Researcher: The binder covers a mostly helical surface of a hemerythrin-like domain-containing protein from the Parcubacteria group, where nonpolar side chains lie among charged ones.

The target is: MVTDFIKTLEREHNVIRDIFDAIDTTNNLENRKNLIQKLQEVLVPHLEREDTKLYPTLIKSSDEEVRRMANLFHLTMKSYAENFALVINRILAINGEDVPSDIALDYNRIRDRIKDRMAIEEVTIFPAYEKAI

The starting design, a 63-residue minibinder with two helices, is: NKSAAFLILFYIFVGLEEIIDAIREKEEEEDEDDEEEEEEEESEIENLQHFVRILIELARRLQ

Here is the predicted structure of the unmutated complex.
């Protein structure tokens, strides 16, 4: 049985993926910036829920492997968030109509890493949370 | 055993992310002027990421 908390996290992952897809398909820089701001409005509270409830619950698990898994992801969470913030701030600061290719490459890389992390959370971390409570 | 399977996948993912980080830190040191080496490293990263995504999809089917 999936808790309301995990359902919320999964719904937020779906929204985040949808916004990434919308960003990927727009060629208009101003629309892209608007979508990036919408992404931040979802992503920041999402990361706060993970940081304050998901991972603290898992690091207190009676299962040593669950604790180890949670510590690894919790430690790297800040690095992902900082890297993403740097890249999107570079995009938001562009004066013009084009995203320079180096900024676009950095964005694509962190987008893909966030997507991969979300997918791993869904198949490993979220089930571990449901078993721990 | 599903618990063992998801732990194996998790550690494969973590190990892959560490390899990617190590490769990209090396690129940032700017001692690599060889364009062919840079292309090979990016191709290896892309192959590793593709492999991880295949494993994730397999894991979804096992749930």
């Amino acid at each position: 049985m999936v808790t309301d908390f995990i359902k919320t996290l999964e719904r937020e992952h779906n929204v985040i993926r949808d916004i990434f897809d919308a960003i990927d398909t727009t060629n208009n820089l101003e629309n892209r910036k608007n979508l990036i701001q919408k992404l931040q409005e979802v992503l920041v509270p999402h990361l706060e829920r993970e940081d304050t409830k998901l991972y603290p619950t898992l690091i207190k698990s009676s299962d040593e492997e669950v604790r180890r898994m949670a510590n690894l992801f919790h430690l790297t969470m800040k690095s992902y968030a900082e890297n993403f913030a740097l890249v999107i701030n570079r995009i938001l600061a562009i004066n013009g109509e084009d995203v320079p290719s180096d900024i676009a490459l950095d964005y694509n890389r962190i987008r893909d890493r966030i997507k991969d992390r979300m997918a791993i959370e869904e198949v490993t971390i979220f089930p571990a949370y449901e078993k721990a409570i | 055993n599903k618990s063992a399977a998801f732990l194996i996948l998790f550690y494969i993912f973590v190990g892959l992310e560490e390899i990617i980080d190590a490769i990209r830190e090396k690129e940032e040191e700017e001692d690599e002027d060889d364009e062919e080496e840079e292309e090979e490293e990016e191709s290896e990263i892309e192959n590793l990421q593709h492999f991880v995504r295949i494993l994730i999809e397999l894991a979804r089917r096992l749930q």

Modeller: Nothing here comes from a binding experiment; structures and outcomes alike are computed. Each candidate is compared with the parent sequence, the best design up to that point.

Researcher: Binder Leu48, on helix 2, has no lasting target contact. Is L48W likely to hurt the interaction?

Modeller: Yes, it is predicted to hurt badly, and the binder cannot be placed reliably. Bulky tryptophan may disturb the binder's own packing.

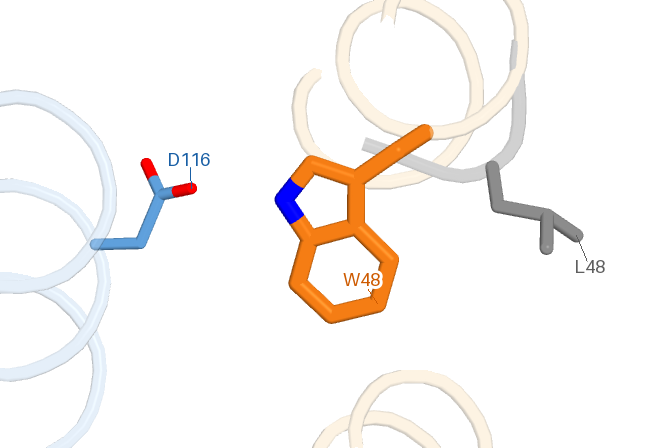
L48W laid onto the parent's pose near target Asp116, with the old side chain gray, the new one orange and target residues blue. In every panel, a dashed line is a polar contact in that particular model; some don't hold up in repeat predictions, and the text doesn't count them.

Researcher: Binder Tyr11, on helix 1, hydrogen-bonds to target Glu65 and rests against Arg68 and Leu72. What does Y11Q do to complex formation?

Modeller: It is predicted to favour it, and this becomes the parent sequence. Gln11 only grazes Arg68 and Leu72, but binder Leu7 gains target Arg68 and Met69, and binder Ser3 bonds to target Asp63. Some other contacts go, yet removing the ring may let this end of the helix settle closer.

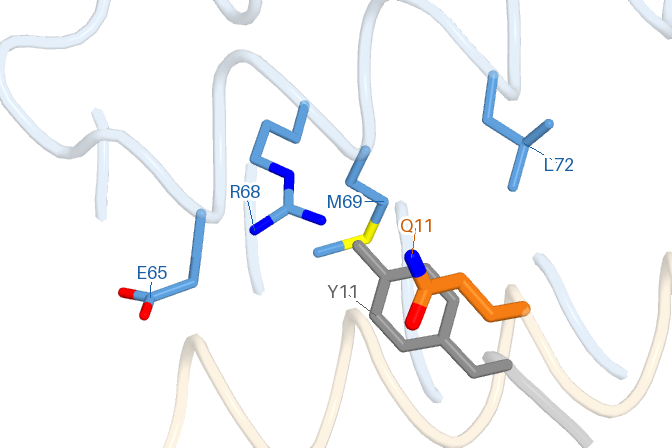
Y11Q beside target Glu65, Arg68, Met69 and Leu72.

Researcher: Binder Asn1 brushes target Glu65 and Lys131, Gln11 grazes Arg68 and Leu72, and Ala59, on helix 2, meets Val123. Is the effect of N1K/Q11L/A59V on affinity positive, negative or null?

Modeller: Strongly negative in the prediction, with no dependable binding mode. Valine might crowd Val123, but the substitutions cannot be judged separately.

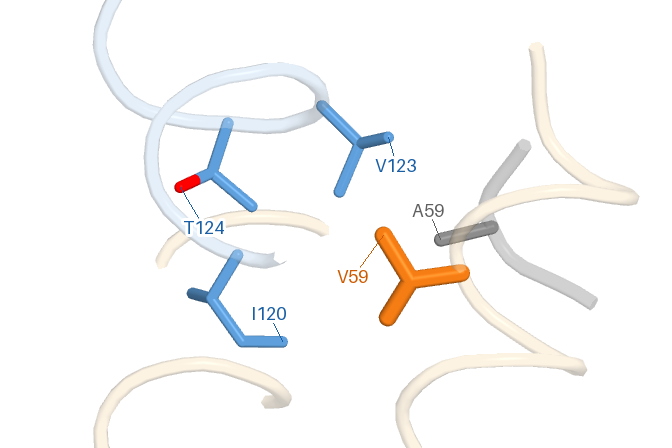
A59V near target Ile120, Val123 and Thr124.

Researcher: Binder Ile56, on helix 2, lies against target Asp116, Ala119 and Ile120. What would you anticipate from I56V?

Modeller: A large decline in predicted binding. Valine keeps only Ile120, so in this pose the shorter side chain apparently cannot span the patch.

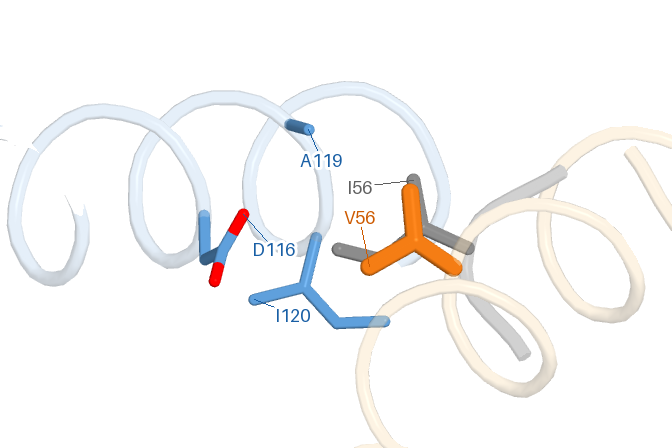
I56V with target Asp116, Ala119 and Ile120.

Researcher: Binder Ser3, in the opening loop, hydrogen-bonds to target Asp63 and Lys131. On helix 1, Phe6 covers target Met69, Thr124, Pro127 and Ala128, while Phe13 meets Asp116, Arg117 and Ile120. Does S3R/F6M/F13Y favour or disfavour binding?

Modeller: It heavily disfavours modelled binding. Arg3 forms a salt bridge with Asp63 and Tyr13 bonds to target Tyr80, but Met6 retains only Thr124. Lost nonpolar packing may outweigh the polar gains, though no substitution is isolated.

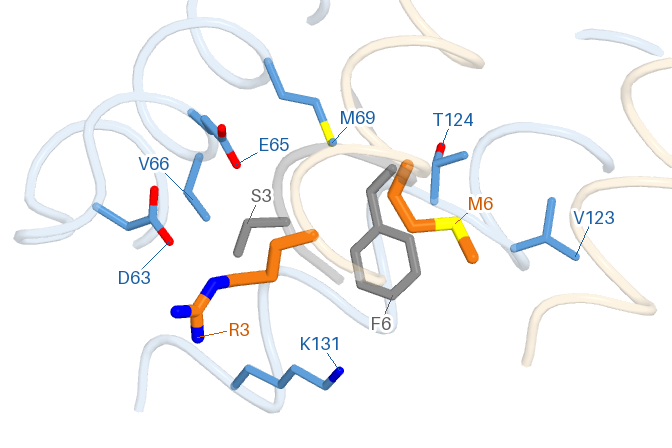
F6M and S3R near target Asp63, Met69, Thr124 and Lys131.

Researcher: Binder Phe10, on helix 1, sits among target Met69, Leu72, Phe73, Ile120, Thr124 and Ile125. Would F10Y beat the parent sequence?

Modeller: No, it is expected to fall far short, and its placement becomes uncertain. In this pose the added hydroxyl probably lacks room or a partner in the greasy pocket.

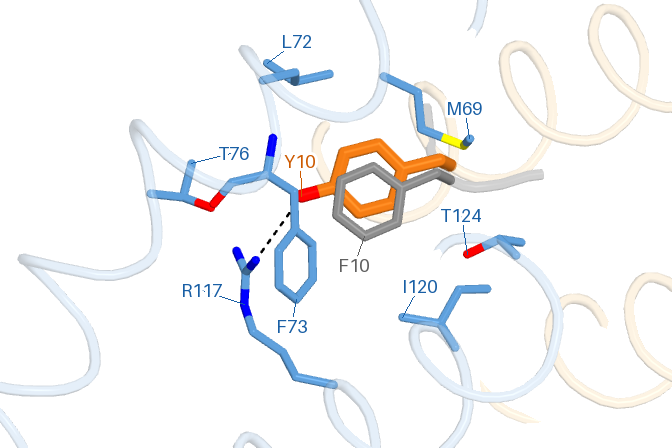
F10Y among target Met69, Leu72, Phe73, Ile120 and Thr124.

Researcher: Binder Ser3 and Phe13 have those same partners, and terminal Gln63 hydrogen-bonds to the backbone of target Val123. Is S3A/F13A/Q63R likely to hurt?

Modeller: Yes, severely, according to the prediction, which finds no convincing arrangement. Losing the serine's bonds, the ring's packing or the terminal bond could each contribute.

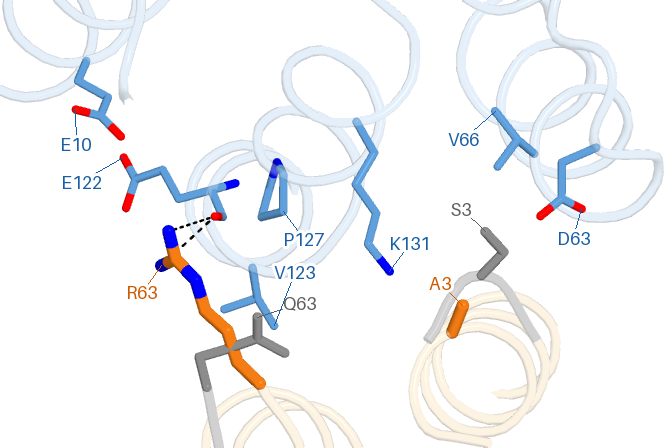
S3A and Q63R near target Asp63, Val123 and Lys131.

Researcher: Binder Glu17, on helix 1, forms a salt bridge with target Arg113 but also lies near Asp116. How does E17K affect complex formation?

Modeller: It is predicted to disfavour it sharply, leaving the docking unresolved. Lysine presumably turns attraction to Arg113 into repulsion.

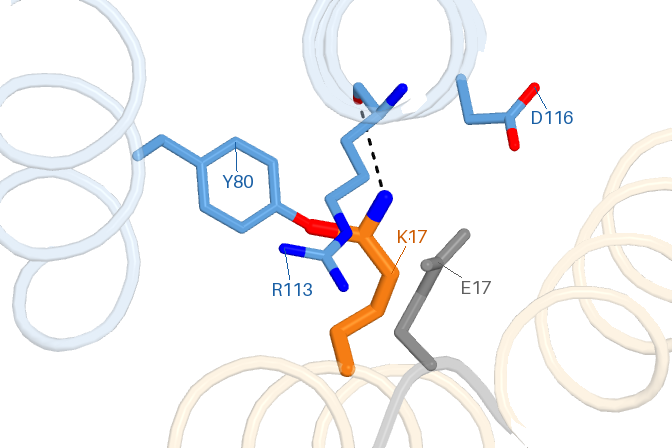
E17K with target Tyr80, Arg113 and Asp116.

Researcher: Binder Phe6 covers target Met69, Thr124, Pro127 and Ala128. Is the effect of F6K positive, negative or null?

Modeller: Negative for predicted affinity. Lysine holds only Thr124, as methionine does, suggesting that a flexible chain cannot replace the broad ring here.

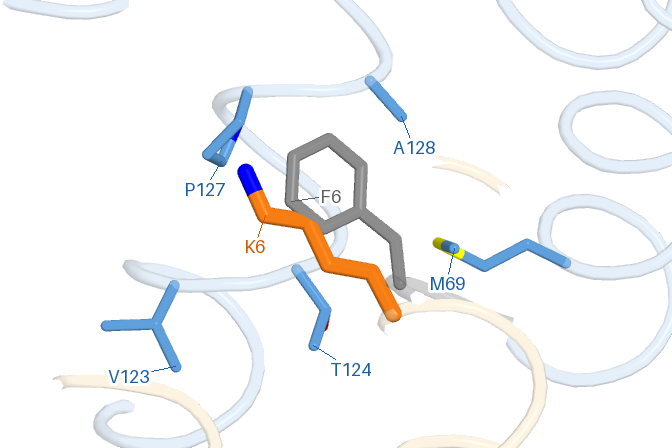
F6K near target Met69, Thr124, Pro127 and Ala128.

Researcher: On helix 1, binder Leu9 touches target Thr124 and Asp21 pairs with Arg113, while Ala59 meets Val123. What do you anticipate from L9R/D21L/A59L?

Modeller: A steep decline in expected binding, without a trustworthy pose. Charge in a nonpolar spot, a lost salt bridge and crowding are all plausible causes.

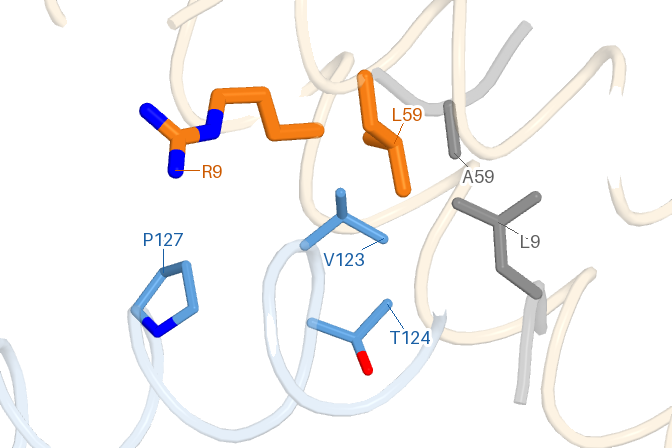
A59L and L9R beside target Val123, Thr124 and Pro127.

Researcher: Binder Glu41, on helix 2, makes no regular target contact. Does E41L favour or disfavour binding?

Modeller: It favours predicted binding and is carried forward. Leu41 has no steady partner either, so contacts do not explain this. Removing a charge from a very acidic stretch might stabilise the helix.

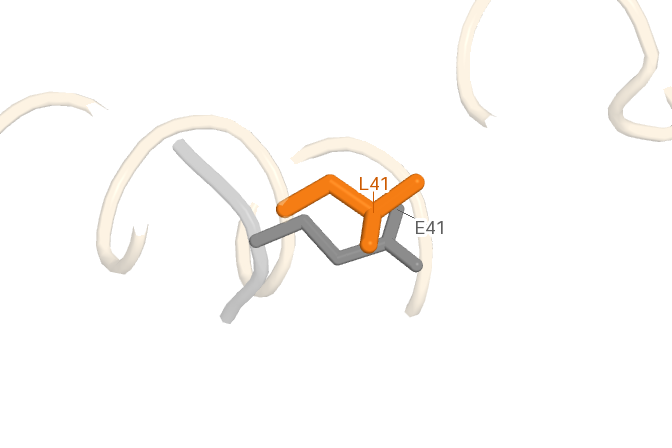
E41L, with no target residue close enough to draw.

Researcher: Binder Ile20, on helix 1, also lacks a steady target partner. Would I20Y beat the parent sequence?

Modeller: No, the prediction puts it far behind. Tyr20 reaches target Arg113, but the binder shifts, and its Ser3, Phe6 and Leu7 lose target Asp63, Pro127 and Arg68, respectively. Gains at binder Phe13 and Glu17 apparently do not compensate.

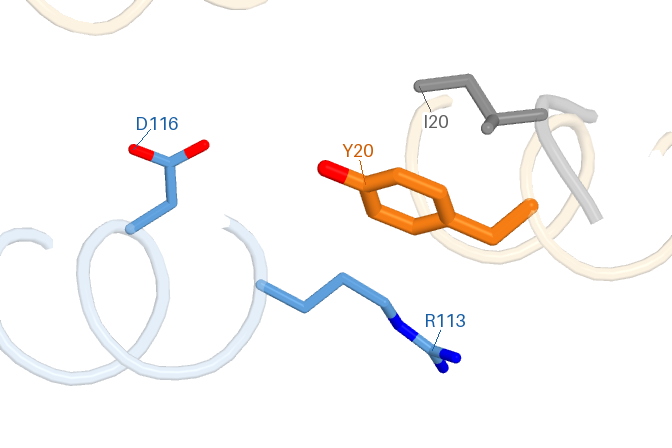
I20Y near target Arg113 and Asp116.

Researcher: Binder Ile20 and Gln49, the latter on helix 2, have no stable target contacts, while Ile56 touches Asp116, Ala119 and Ile120. Is I20Y/Q49R/I56V likely to hurt?

Modeller: No, it should actually help in the model, and it becomes the parent sequence. The pose shifts: Tyr20 lies against target Arg109 and Arg113, Arg49 forms salt bridges with Asp112 and Asp116, and Val56 meets Ala119 and Val123. I20Y and I56V each fare badly alone, so the new bridges may anchor a pose that suits both, though Q49R is never assessed alone.

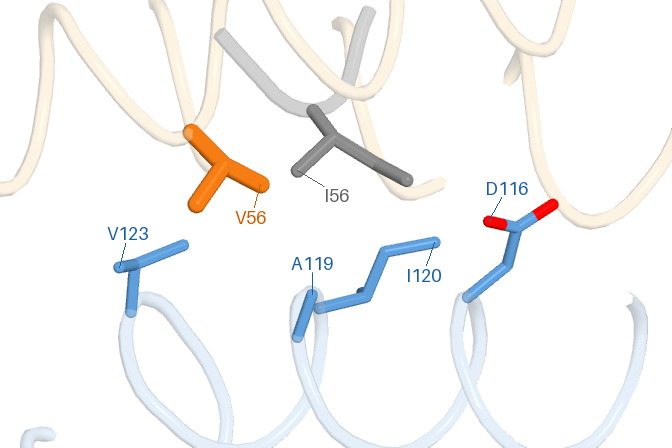
I56V with target Asp116, Ala119, Ile120 and Val123.

Researcher: Binder Leu9 now touches target Ile120 and Thr124. What does L9I do to complex formation?

Modeller: It is predicted to disfavour it greatly. Ile9 keeps both partners, though binder Phe13 loses target Tyr80. The contacts explain little; branching next to the backbone may fit this helix poorly.

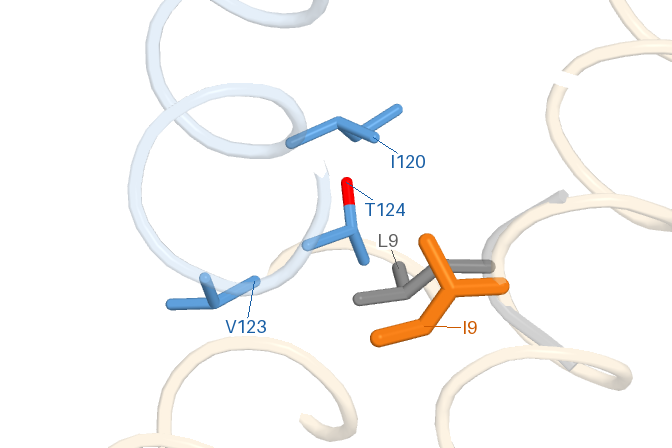
L9I beside target Ile120, Val123 and Thr124.

Researcher: Binder Glu17 now hydrogen-bonds to target Tyr80 as well as pairing with Arg113. Is E17S positive, negative or null for affinity?

Modeller: Negative, as modelled. Serine loses Tyr80 and scarcely reaches Arg113. Together with E17K, this suggests the position needs an acid with enough reach.

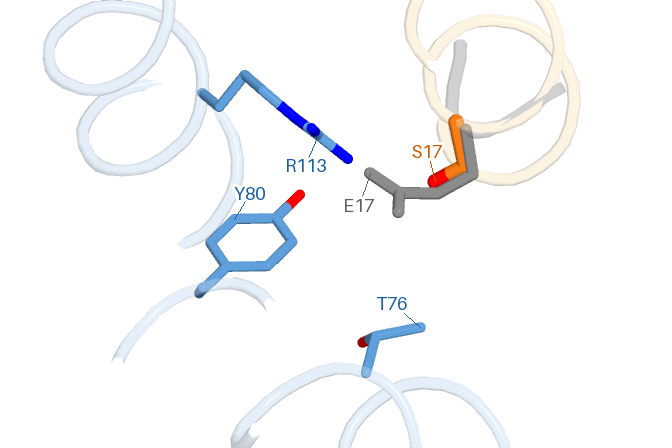
E17S near target Thr76, Tyr80 and Arg113.

Researcher: Binder Ser3 no longer has a steady target contact. What would you anticipate from S3K?

Modeller: Essentially no change in predicted binding, so the parent sequence stays. Lys3 pairs with target Asp63, but a salt bridge on an exposed loop may be worth little.

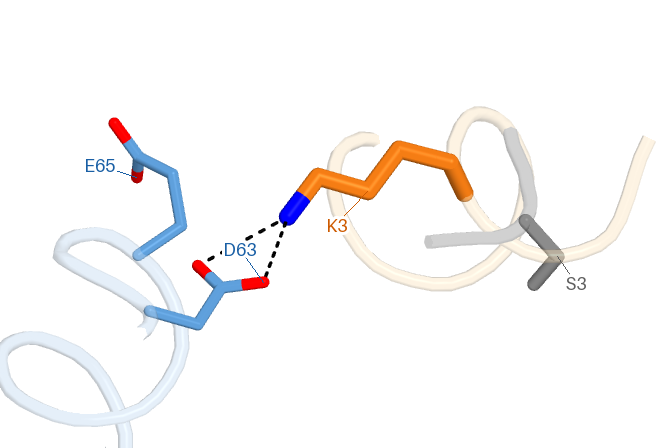
S3K near target Asp63 and Glu65.

Researcher: Binder Phe10 now lies against target Arg68, Met69 and Leu72, while Glu39 and Leu58, on helix 2, have no lasting target partners. Does F10E/E39A/L58A favour or disfavour binding?

Modeller: Neither, by prediction, and it is not kept. Glu10 loses Leu72 but gains a salt bridge with Arg68, and the alanines make no steady contact. The shifted pose may leave position 10 less buried than in the F10Y candidate, letting charge compensate for packing, though the other substitutions cloud this.

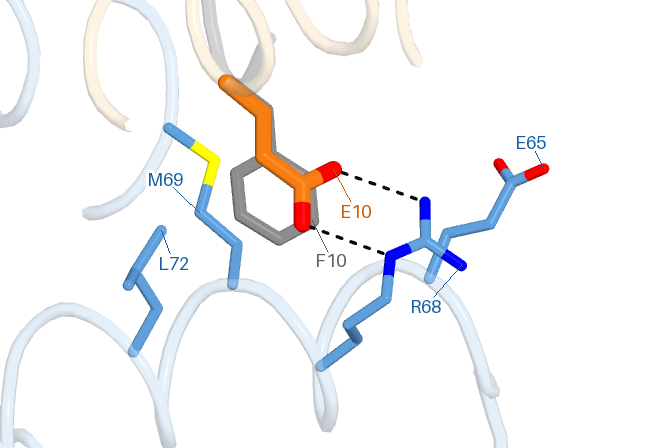
F10E with target Glu65, Arg68, Met69 and Leu72.

Researcher: Binder Glu44, on helix 2, has no regular target contact. Would E44R beat the parent sequence?

Modeller: Probably not; they are predicted to be about even, and the parent remains. Arg44 finds no target partner either, which probably explains the tolerance.

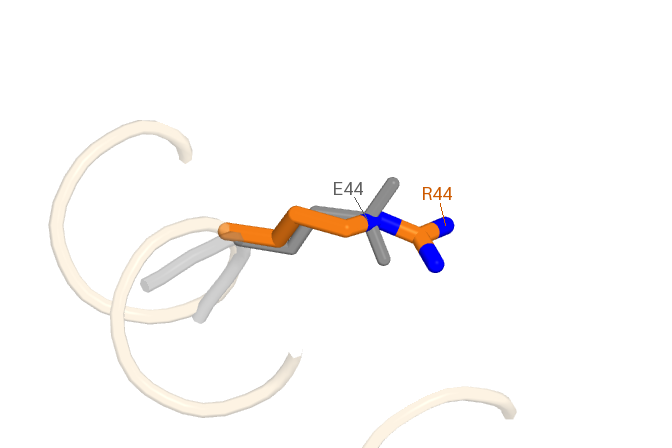
E44R, with no target residue near enough to show.

Researcher: Which design comes out best overall?

Modeller: The one carrying Y11Q/I20Y/E41L/Q49R/I56V, with a confidently modelled interface and far better predicted binding than the start.

Its sequence is: NKSAAFLILFQIFVGLEEIYDAIREKEEEEDEDDEEEEEELESEIENLRHFVRILVELARRLQ

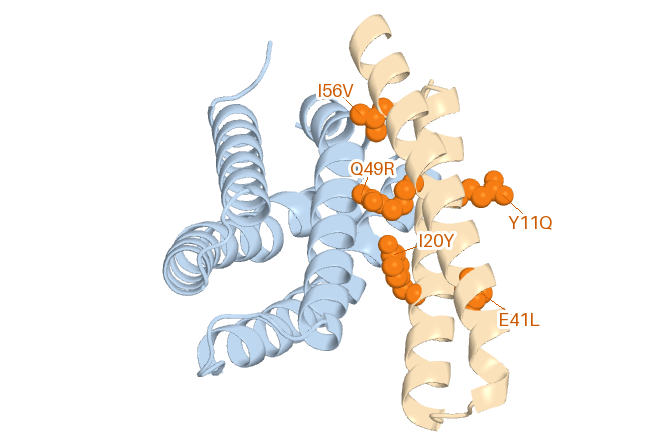
The whole final complex, with the target pale blue, the binder pale orange and side chains that differ from the start as orange spheres.

Researcher: What does this target want from a binder?

Modeller: The predictions favour a nonpolar centre. Binder Phe6, Leu9, Phe10 and Phe13 cover target Met69, Leu72, Phe73, Ile120 and Thr124, while compact Val56 and Ala59 meet Val123. Beside this they favour matched charges: binder Glu17 for target Arg113 and Tyr80, and binder Arg49 for target Asp112 and Asp116. Tyr20 and Val56 are favoured together with Arg49, but not singly. Glutamine is preferred to tyrosine at binder position 11, and leucine to glutamate at 41.

They argue against lysine at binder position 6, isoleucine at 9, tryptophan at 48 and removing the acid at 17. Tyrosine at 10 is disfavoured in the earlier pose, although glutamate there appears tolerable in the later one. A new contact alone is no assurance of better predicted binding, so each substitution needs judging with its neighbours and the pose they produce.